Interviewer: Which surface of the target does this antibody Fv cover?

Designer: It covers an arginine-bearing loop, the adjoining strands and nearby helices of a LysR family transcriptional regulator from Burkholderiales. All structures and binding outcomes here are computed, not measured.

Interviewer: Numbering runs sequentially along each chain, and the target reads: MELRHLRYFVAVAEELNFRRAAERVHIDQTPLSRTIRDLEEQWGVTLFVRAPRRLELTPAGIKLLVHARSLLIRLERTRCQVPPVCKHAS

The starting antibody is: VH: QVQLVQSGAEVKKPGASVKLSCKASGFTFTDYVMSWVRQAPGQGLEWMGEIDPEEGETNYAQKFQGRVTITADTSTSTAYMELSSLRSEDTAVYYCARNERIRKPGSPGIVVYYFDSWGQGTLVTVSS VL: DIQMTQSPSSLSASVGDKVTITCHASQGSYNGVAWYQQKPGKAPKPLIYATDKLASGVPSRFSGGGSGADYTLTISSLQPEDFATYYCQQRMNGVFTFGQGTKVEIK

Co-folded model of the target and the binder:
């Protein structure tokens, strides 16, 4: 699992809509949906209930979202503490 | 005013099918998922399935998979439920209900689901 | 496979009594539960959503609580119009599940 795929999962989970999530992460909806399916297959879990327009997280999906958000927040804080990257972002 | 008005009572013989209607008014029909819930005499509530009217996507309870068909007509704002191969234990009041879906503030990705509006119910009696 | 078990199945109470109904989910929910009131011959009416939020028009004597697998509905001072059957409800993995109901009767 790549960090980019975790960002895609978080976008889909927070938007609960593939179109809006795809716009948020700047890719087409089809590769985004495929990435989520591949993640589910790789981990052997179902993260979303099958209803793309009215998406719903499974209990496993909610657990992953909580951990993924914490991880991504921690990574962004680390990036901002490494000059010169964050001086440009702020 | 949100209203869900259901078709009238039905009497059927075992083996027949029944198709019930639920006409919605007072809201944008395609914005809400519609559910069917039944209640046998003296019994509790049992969710049968749901439909997203915008694209016709359905989701059925496992118990009814293969016997229930839920459809929607967006031009008349009407949901339908058809139950086939009726048995005496299918005697019940059948409700349509509107699924409300609320995003939990402060918890992106967590949504709350409940039935905020119900039709008046339709009695289906299956007797030999 | 989620099961919702309410306790008690029925109870008798007097006007003014405090009534507490419990709902146990066989698997806990992050989404919380909803509660419904149903009077004979009528459709259910929502009382509580998201575990503890009052539905529109519901009197403040009704309250909900709980977390994980265990939830409660409380009526702080029972009124004559509160004699009804109450149902809890959960949604998980795309499936709605109701408790078996609790009938509140006048003593």
């Amino acid at each position: 699992m790549e960090l980019r795929h975790l960002r895609y999962f978080v976008a889909v989970a927070e938007e609960l809509n593939f179109r809006r999530a795809a716009e948020r992460v700047h890719i087409d909806q089809t590769p985004l949906s495929r990435t989520i399916r591949d993640l589910e297959e790789q981990w052997g879990v179902t993260l979303f209930v099958r209803a793309p327009r009215r998406l719903e997280l499974t209990p496993a999906g909610i657990k992953l979202l909580v951990h993924a958000r914490s991880l991504l927040i921690r990574l962004e804080r680390t990036r901002c503490q490494v000059p010169p990257v964050c001086k440009h972002a702020s | 005013q949100v209203q869900l008005v259901q078709s009238g009572a039905e009497v059927k013989k075992p083996g027949a099918s029944v198709k019930l209607s639920c006409k919605a008014s007072g809201f944008t029909f395609t914005d809400y998922v519609m559910s069917w819930v039944r209640q046998a005499p003296g019994q509790g509530l049992e969710w049968m399935g749901e439909i997203d009217p915008e694209e016709g996507e359905t989701n059925y309870a496992q118990k009814f998979q293969g016997r229930v068909t839920i459809t929607a007509d967006t031009s008349t704002s009407t949901a339908y439920m058809e139950l086939s191969s009726l048995r005496s234990e299918d005697t019940a009041v059948y409700y349509c209900a509107r699924n409300e879906r609320i995003r939990k503030p402060g918890s992106p990705g967590i949504v709350v689901y409940y039935f905020d509006s119900w039709g008046q119910g339709t009695l289906v009696t299956v007797s030999s | 496979d989620i099961q919702m078990t309410q306790s008690p199945s029925s109870l008798s109470a007097s006007v003014g009594d405090k009534v507490t109904i419990t709902c146990h989910a066989s698997q806990g929910s992050y989404n919380g539960v909803a509660w419904y009131q149903q009077k004979p011959g009528k459709a259910p009416k929502p009382l509580i959503y998201a575990t503890d939020k009052l539905a529109s028009g519901v009197p403040s004597r009704f309250s909900g609580g709980g977390s994980g697998a265990d939830y409660t509905l409380t009526i702080s001072s029972l009124q004559p119009e509160d004699f009804a059957t109450y149902y809890c409800q959960q949604r998980m993995n795309g499936v709605f599940t109701f408790g078996q109901g609790t009938k509140v009767e006048i003593k």

What comes of the first step, P to F at heavy-chain position 108, in CDR-H3?

Designer: It gives a much poorer predicted binder, so the start remains our baseline, the best design so far. Proline rests against target E14. The aromatic ring may not fit there, but the variant cannot be placed reliably enough to tell.

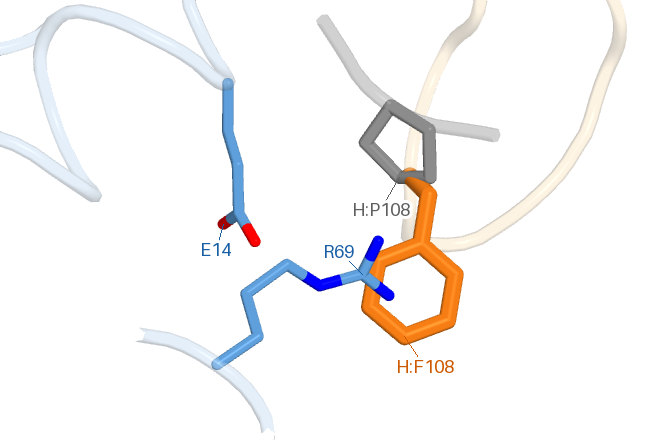
Heavy-chain P to F at 108, overlaid on the earlier pose, with the old side chain gray, the new orange, and target E14 and R69 blue. Each close-up shows one of several predicted models, with close polar atoms joined by dashes; a bond that most other predictions lack is treated as absent in the text.

Interviewer: What about heavy-chain D to N at 52, R to E at 101 and K to P at 104?

Designer: This is a far better predicted binder and becomes the baseline. In CDR-H2, N52 gives up salt bridges to target R53 and R54, instead lying against P52 and R53 and hydrogen-bonding to the P52 backbone. In CDR-H3, E101 trades a hydrogen bond to the target's L55 backbone for a salt bridge with R54, plausibly suiting this positive patch. Position 104 makes no lasting contact either way. Heavy-chain E50 and N59 also gain contact with target P52, and no single substitution can take the credit.

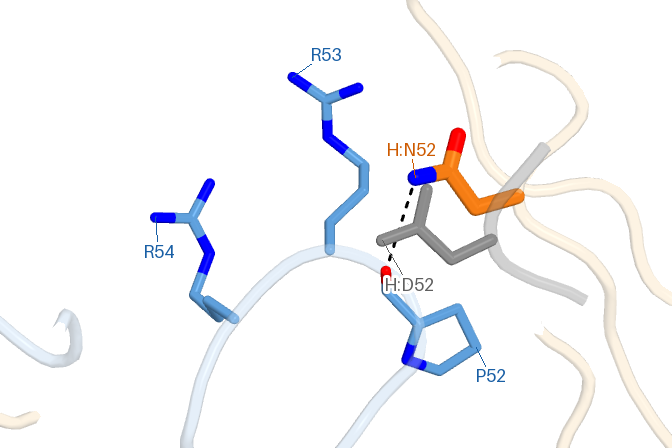
Heavy-chain D to N at 52, beside target P52, R53 and R54.

Interviewer: And G to Y at heavy-chain position 109?

Designer: That makes a poorer predicted binder. Glycine only grazes target A13, E14, L16, L57 and L65. Tyrosine presses against L57 and L65 and hydrogen-bonds to R69, but its neighbours lose their hold: heavy-chain P108 on target E14 and R69, and I110 on target I62. The bulk probably displaces the loop.

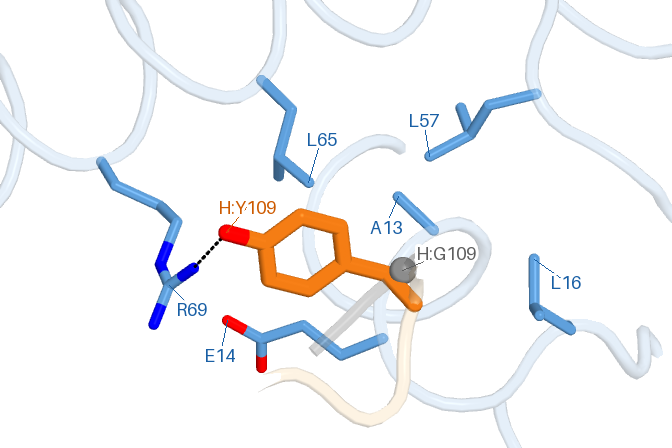
Heavy-chain G to Y at 109, near target L57, L65 and R69.

Interviewer: How does heavy-chain E to R at 101 fare with light-chain Y to W at 30?

Designer: The pair yields a much poorer predicted binder. In the baseline, E101 pairs with target R54, and Y30, in CDR-L1, covers target P59 and I62. The variant has no trustworthy placement, so charge repulsion and crowding by tryptophan are only possibilities.

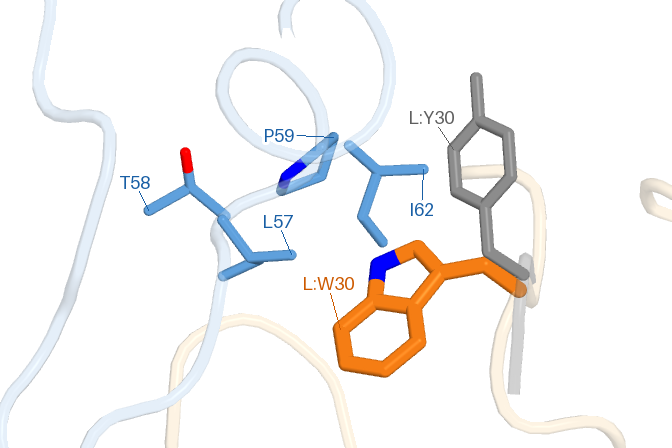
Light-chain Y to W at 30, overlaid on the earlier pose near target P59 and I62.

Interviewer: What does N to R at heavy-chain position 52 do?

Designer: It leaves a far poorer predicted binder. Asparagine fits against target P52 and R53, whereas arginine's contacts are uncertain. A long, positive side chain seems ill suited beside target R53 and R54.

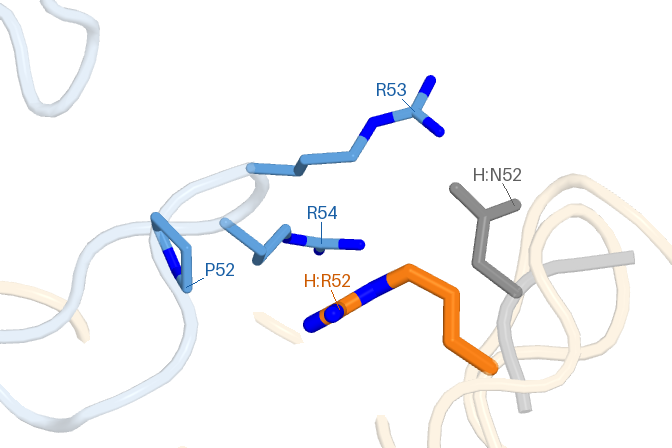
Heavy-chain N to R at 52, with target P52, R53 and R54.

Interviewer: Suppose the heavy chain takes N to D at 52 and G to Y at 109?

Designer: Then it is a much poorer predicted binder. Aspartate forms a salt bridge with target R53 but loses the hydrogen bond to the P52 backbone. Tyrosine again meets target L57 and L65 while its neighbours lose contacts. The drop exceeds that for tyrosine alone, suggesting that asparagine is preferable at 52 in this setting.

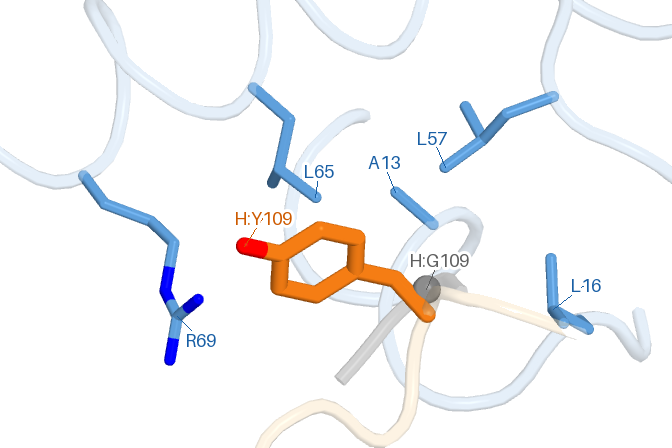
Heavy-chain G to Y at 109, among target L16, L57 and L65.

Interviewer: The next step is P to A at heavy-chain position 108. What happens?

Designer: A poorer predicted binder results. Proline touches target E14 and R69, and alanine keeps only E14. Heavy-chain I110 also leaves target I62, and heavy-chain N52 leaves R53. Proline's rigid ring may help hold the loop in shape.

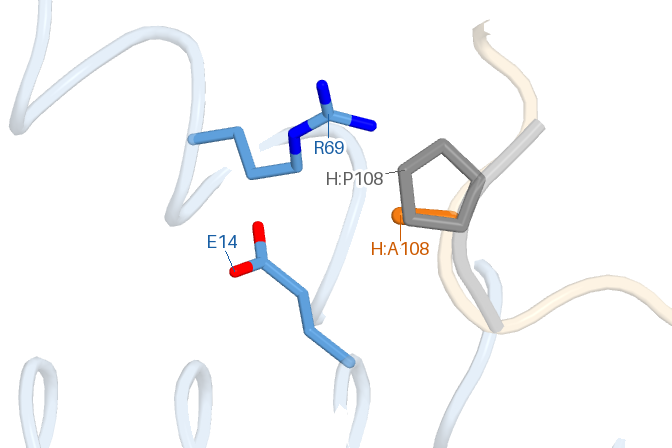
Heavy-chain P to A at 108, beside target E14 and R69.

Interviewer: And heavy-chain D to E at 31 with E to D at 54?

Designer: Predicted binding is about the same, and the baseline stays. D31, in CDR-H1, has a backbone hydrogen bond with target R53, which E31 merely brushes. Position 54 has no stable contact before or after. Both substitutions preserve charge, which may explain the tolerance.

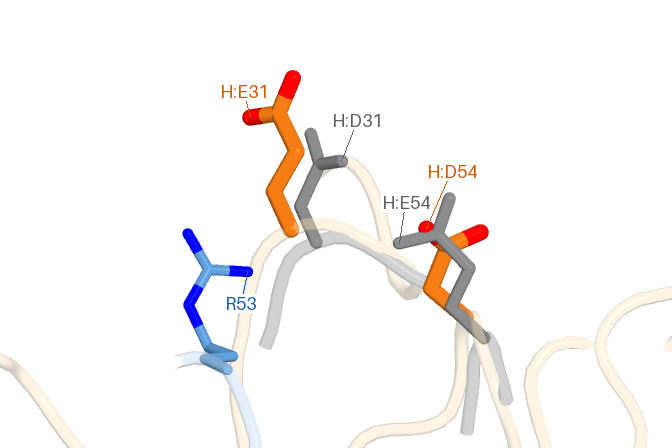
Heavy-chain D to E at 31 and E to D at 54, with target R53.

Interviewer: What about P to V at heavy-chain position 108?

Designer: Valine makes it a poorer predicted binder. It retains proline's contacts with target E14 and R69, yet heavy-chain I110 again loses target I62. That points to loop shape mattering beyond the side chain's own contacts.

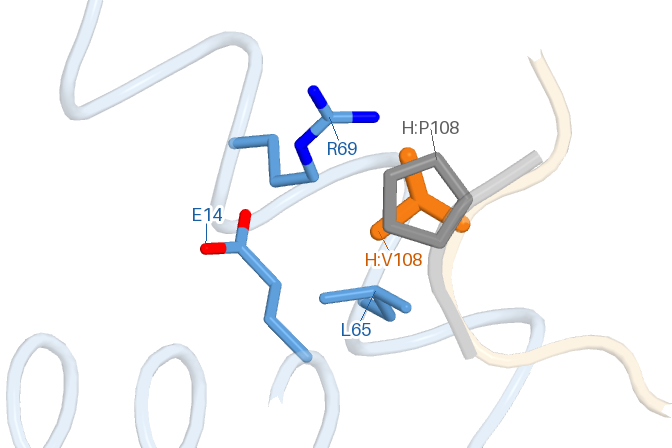
Heavy-chain P to V at 108, near target E14, L65 and R69.

Interviewer: How about heavy-chain E to W at 50 and E to M at 57, plus light-chain N to R at 93?

Designer: Together they give a poorer predicted binder. Both heavy-chain positions still touch target P52, and methionine adds target R50. New salt bridges form nearby, but heavy-chain N52 and N59 no longer nestle against P52. Light-chain R93 loses asparagine's faint contact with target V49, T58 and P59. These mixed changes single out no cause.

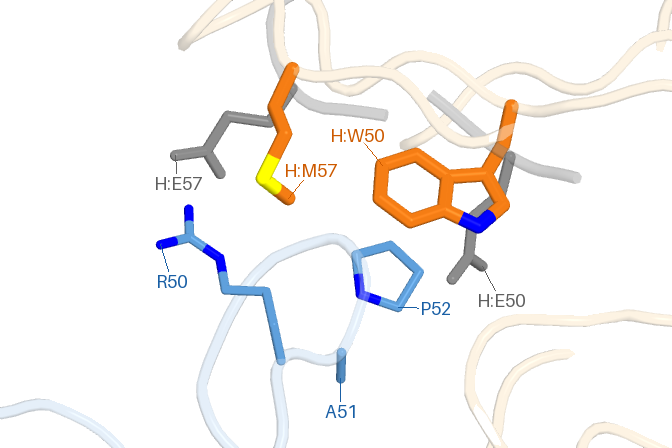
Heavy-chain E to M at 57 and E to W at 50, with target R50, A51 and P52.

Interviewer: And heavy-chain D to R at 31, E to Q at 101 and G to I at 109?

Designer: That step produces a far poorer predicted binder. In the baseline, D31 and E101 engage target R53 and R54, while G109 skirts target L57 and L65. The new contacts are uncertain, though lost negative charge and added bulk could both hurt.

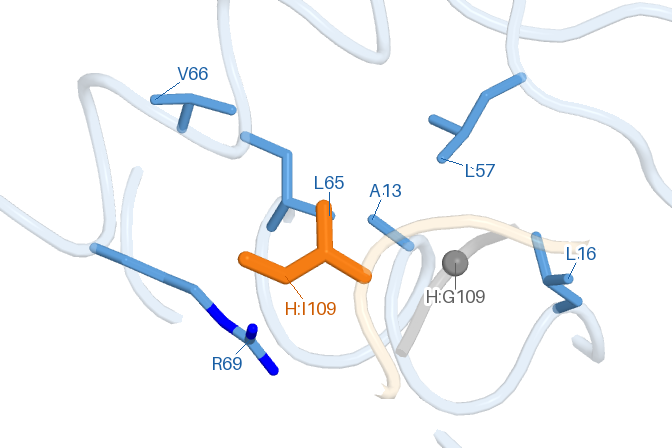
Heavy-chain G to I at 109, near target L16, L57 and L65.

Interviewer: What follows from heavy-chain E to V at 57 and light-chain N to Y at 93?

Designer: The design is a better predicted binder, and both substitutions enter the baseline. Valine keeps the contact with target P52, offering a nonpolar surface to its ring. Tyrosine, in CDR-L3, settles against target T58 and P59, which asparagine hardly reaches. Either or both could contribute.

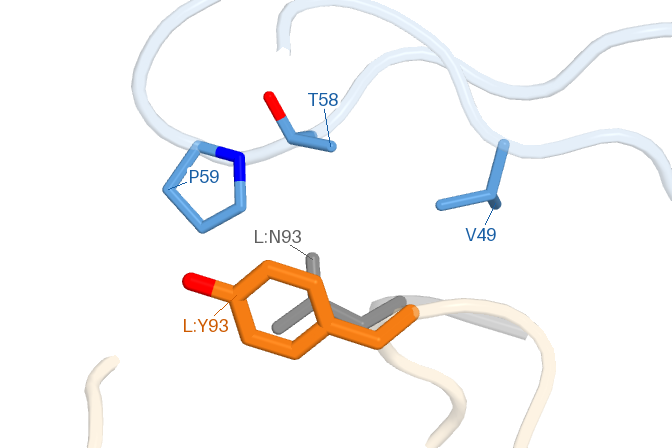
Light-chain N to Y at 93, beside target V49, T58 and P59.

Interviewer: And heavy-chain G to M at 109 with light-chain Y to F at 93?

Designer: It is a much poorer predicted binder. Methionine leans on target E14 and L65, which glycine only grazes, and phenylalanine keeps tyrosine's contacts with target T58 and P59. These contacts don't explain the drop, though every larger residue tried at 109 accompanies a loss.

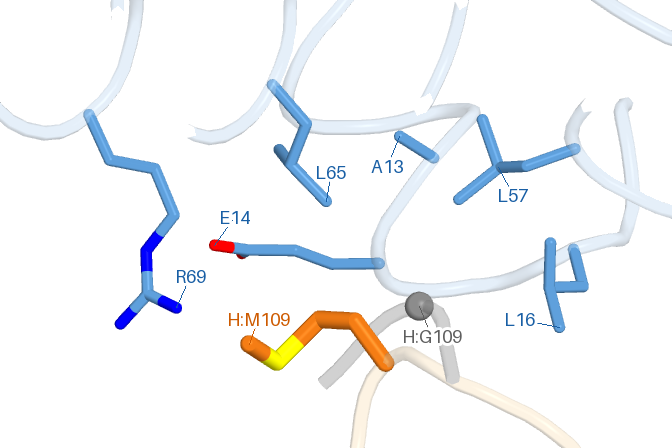
Heavy-chain G to M at 109, near target E14, L57 and L65.

Interviewer: What of heavy-chain R to N at 103 and P to Y at 108, with light-chain Y to T at 93?

Designer: They make a far poorer predicted binder. N103 loses arginine's hydrogen bond to the target's E14 backbone, while Y108 keeps proline's partners. T93 exchanges target T58 and P59 for V49 and a backbone hydrogen bond to E56. Any of the three could be responsible.

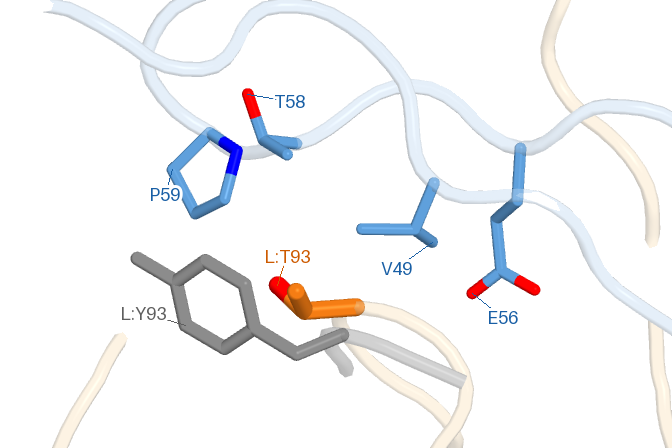
Light-chain Y to T at 93, with target V49, E56, T58 and P59.

Interviewer: And M to A at light-chain position 92?

Designer: Alanine gives a better predicted binder and joins the baseline. Like methionine, it touches target P59. Light-chain N31 now reaches target I62, although heavy-chain Y113 loses a hydrogen bond to target E56. The smaller side chain may let the light chain sit closer.

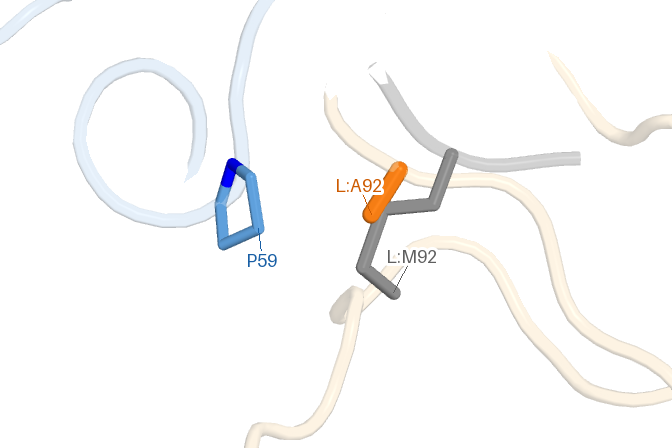
Light-chain M to A at 92, beside target P59.

Interviewer: Which design is best overall?

Designer: That one, a far better predicted binder than the start, with a confidently modelled interface. It carries heavy-chain N52, V57, E101 and P104, and light-chain A92 and Y93: VH: QVQLVQSGAEVKKPGASVKLSCKASGFTFTDYVMSWVRQAPGQGLEWMGEINPEEGVTNYAQKFQGRVTITADTSTSTAYMELSSLRSEDTAVYYCARNEEIRPPGSPGIVVYYFDSWGQGTLVTVSS VL: DIQMTQSPSSLSASVGDKVTITCHASQGSYNGVAWYQQKPGKAPKPLIYATDKLASGVPSRFSGGGSGADYTLTISSLQPEDFATYYCQQRAYGVFTFGQGTKVEIK

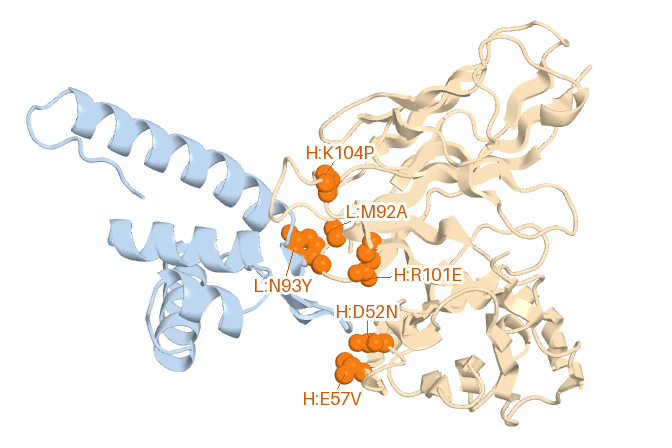
The final complex, with the target pale blue, the binder pale orange, and side chains that differ from the start as orange spheres.

Interviewer: So what does this target want from a binder?

Designer: The predictions favor surrounding target P52 with a neutral hydrogen-bonding residue at heavy-chain 52 and a compact nonpolar one at 57, with an acid at 101 facing target R54. In the light chain, they favor a small residue at 92 and tyrosines at 30 and 93 around target P59, with R91 paired to target E56. Among the gains, only alanine at 92 is isolated. They also favor keeping heavy-chain P108 and G109, which seem to hold I110 against target I62, and avoiding bulk there or positive charge at heavy-chain 52 and 101.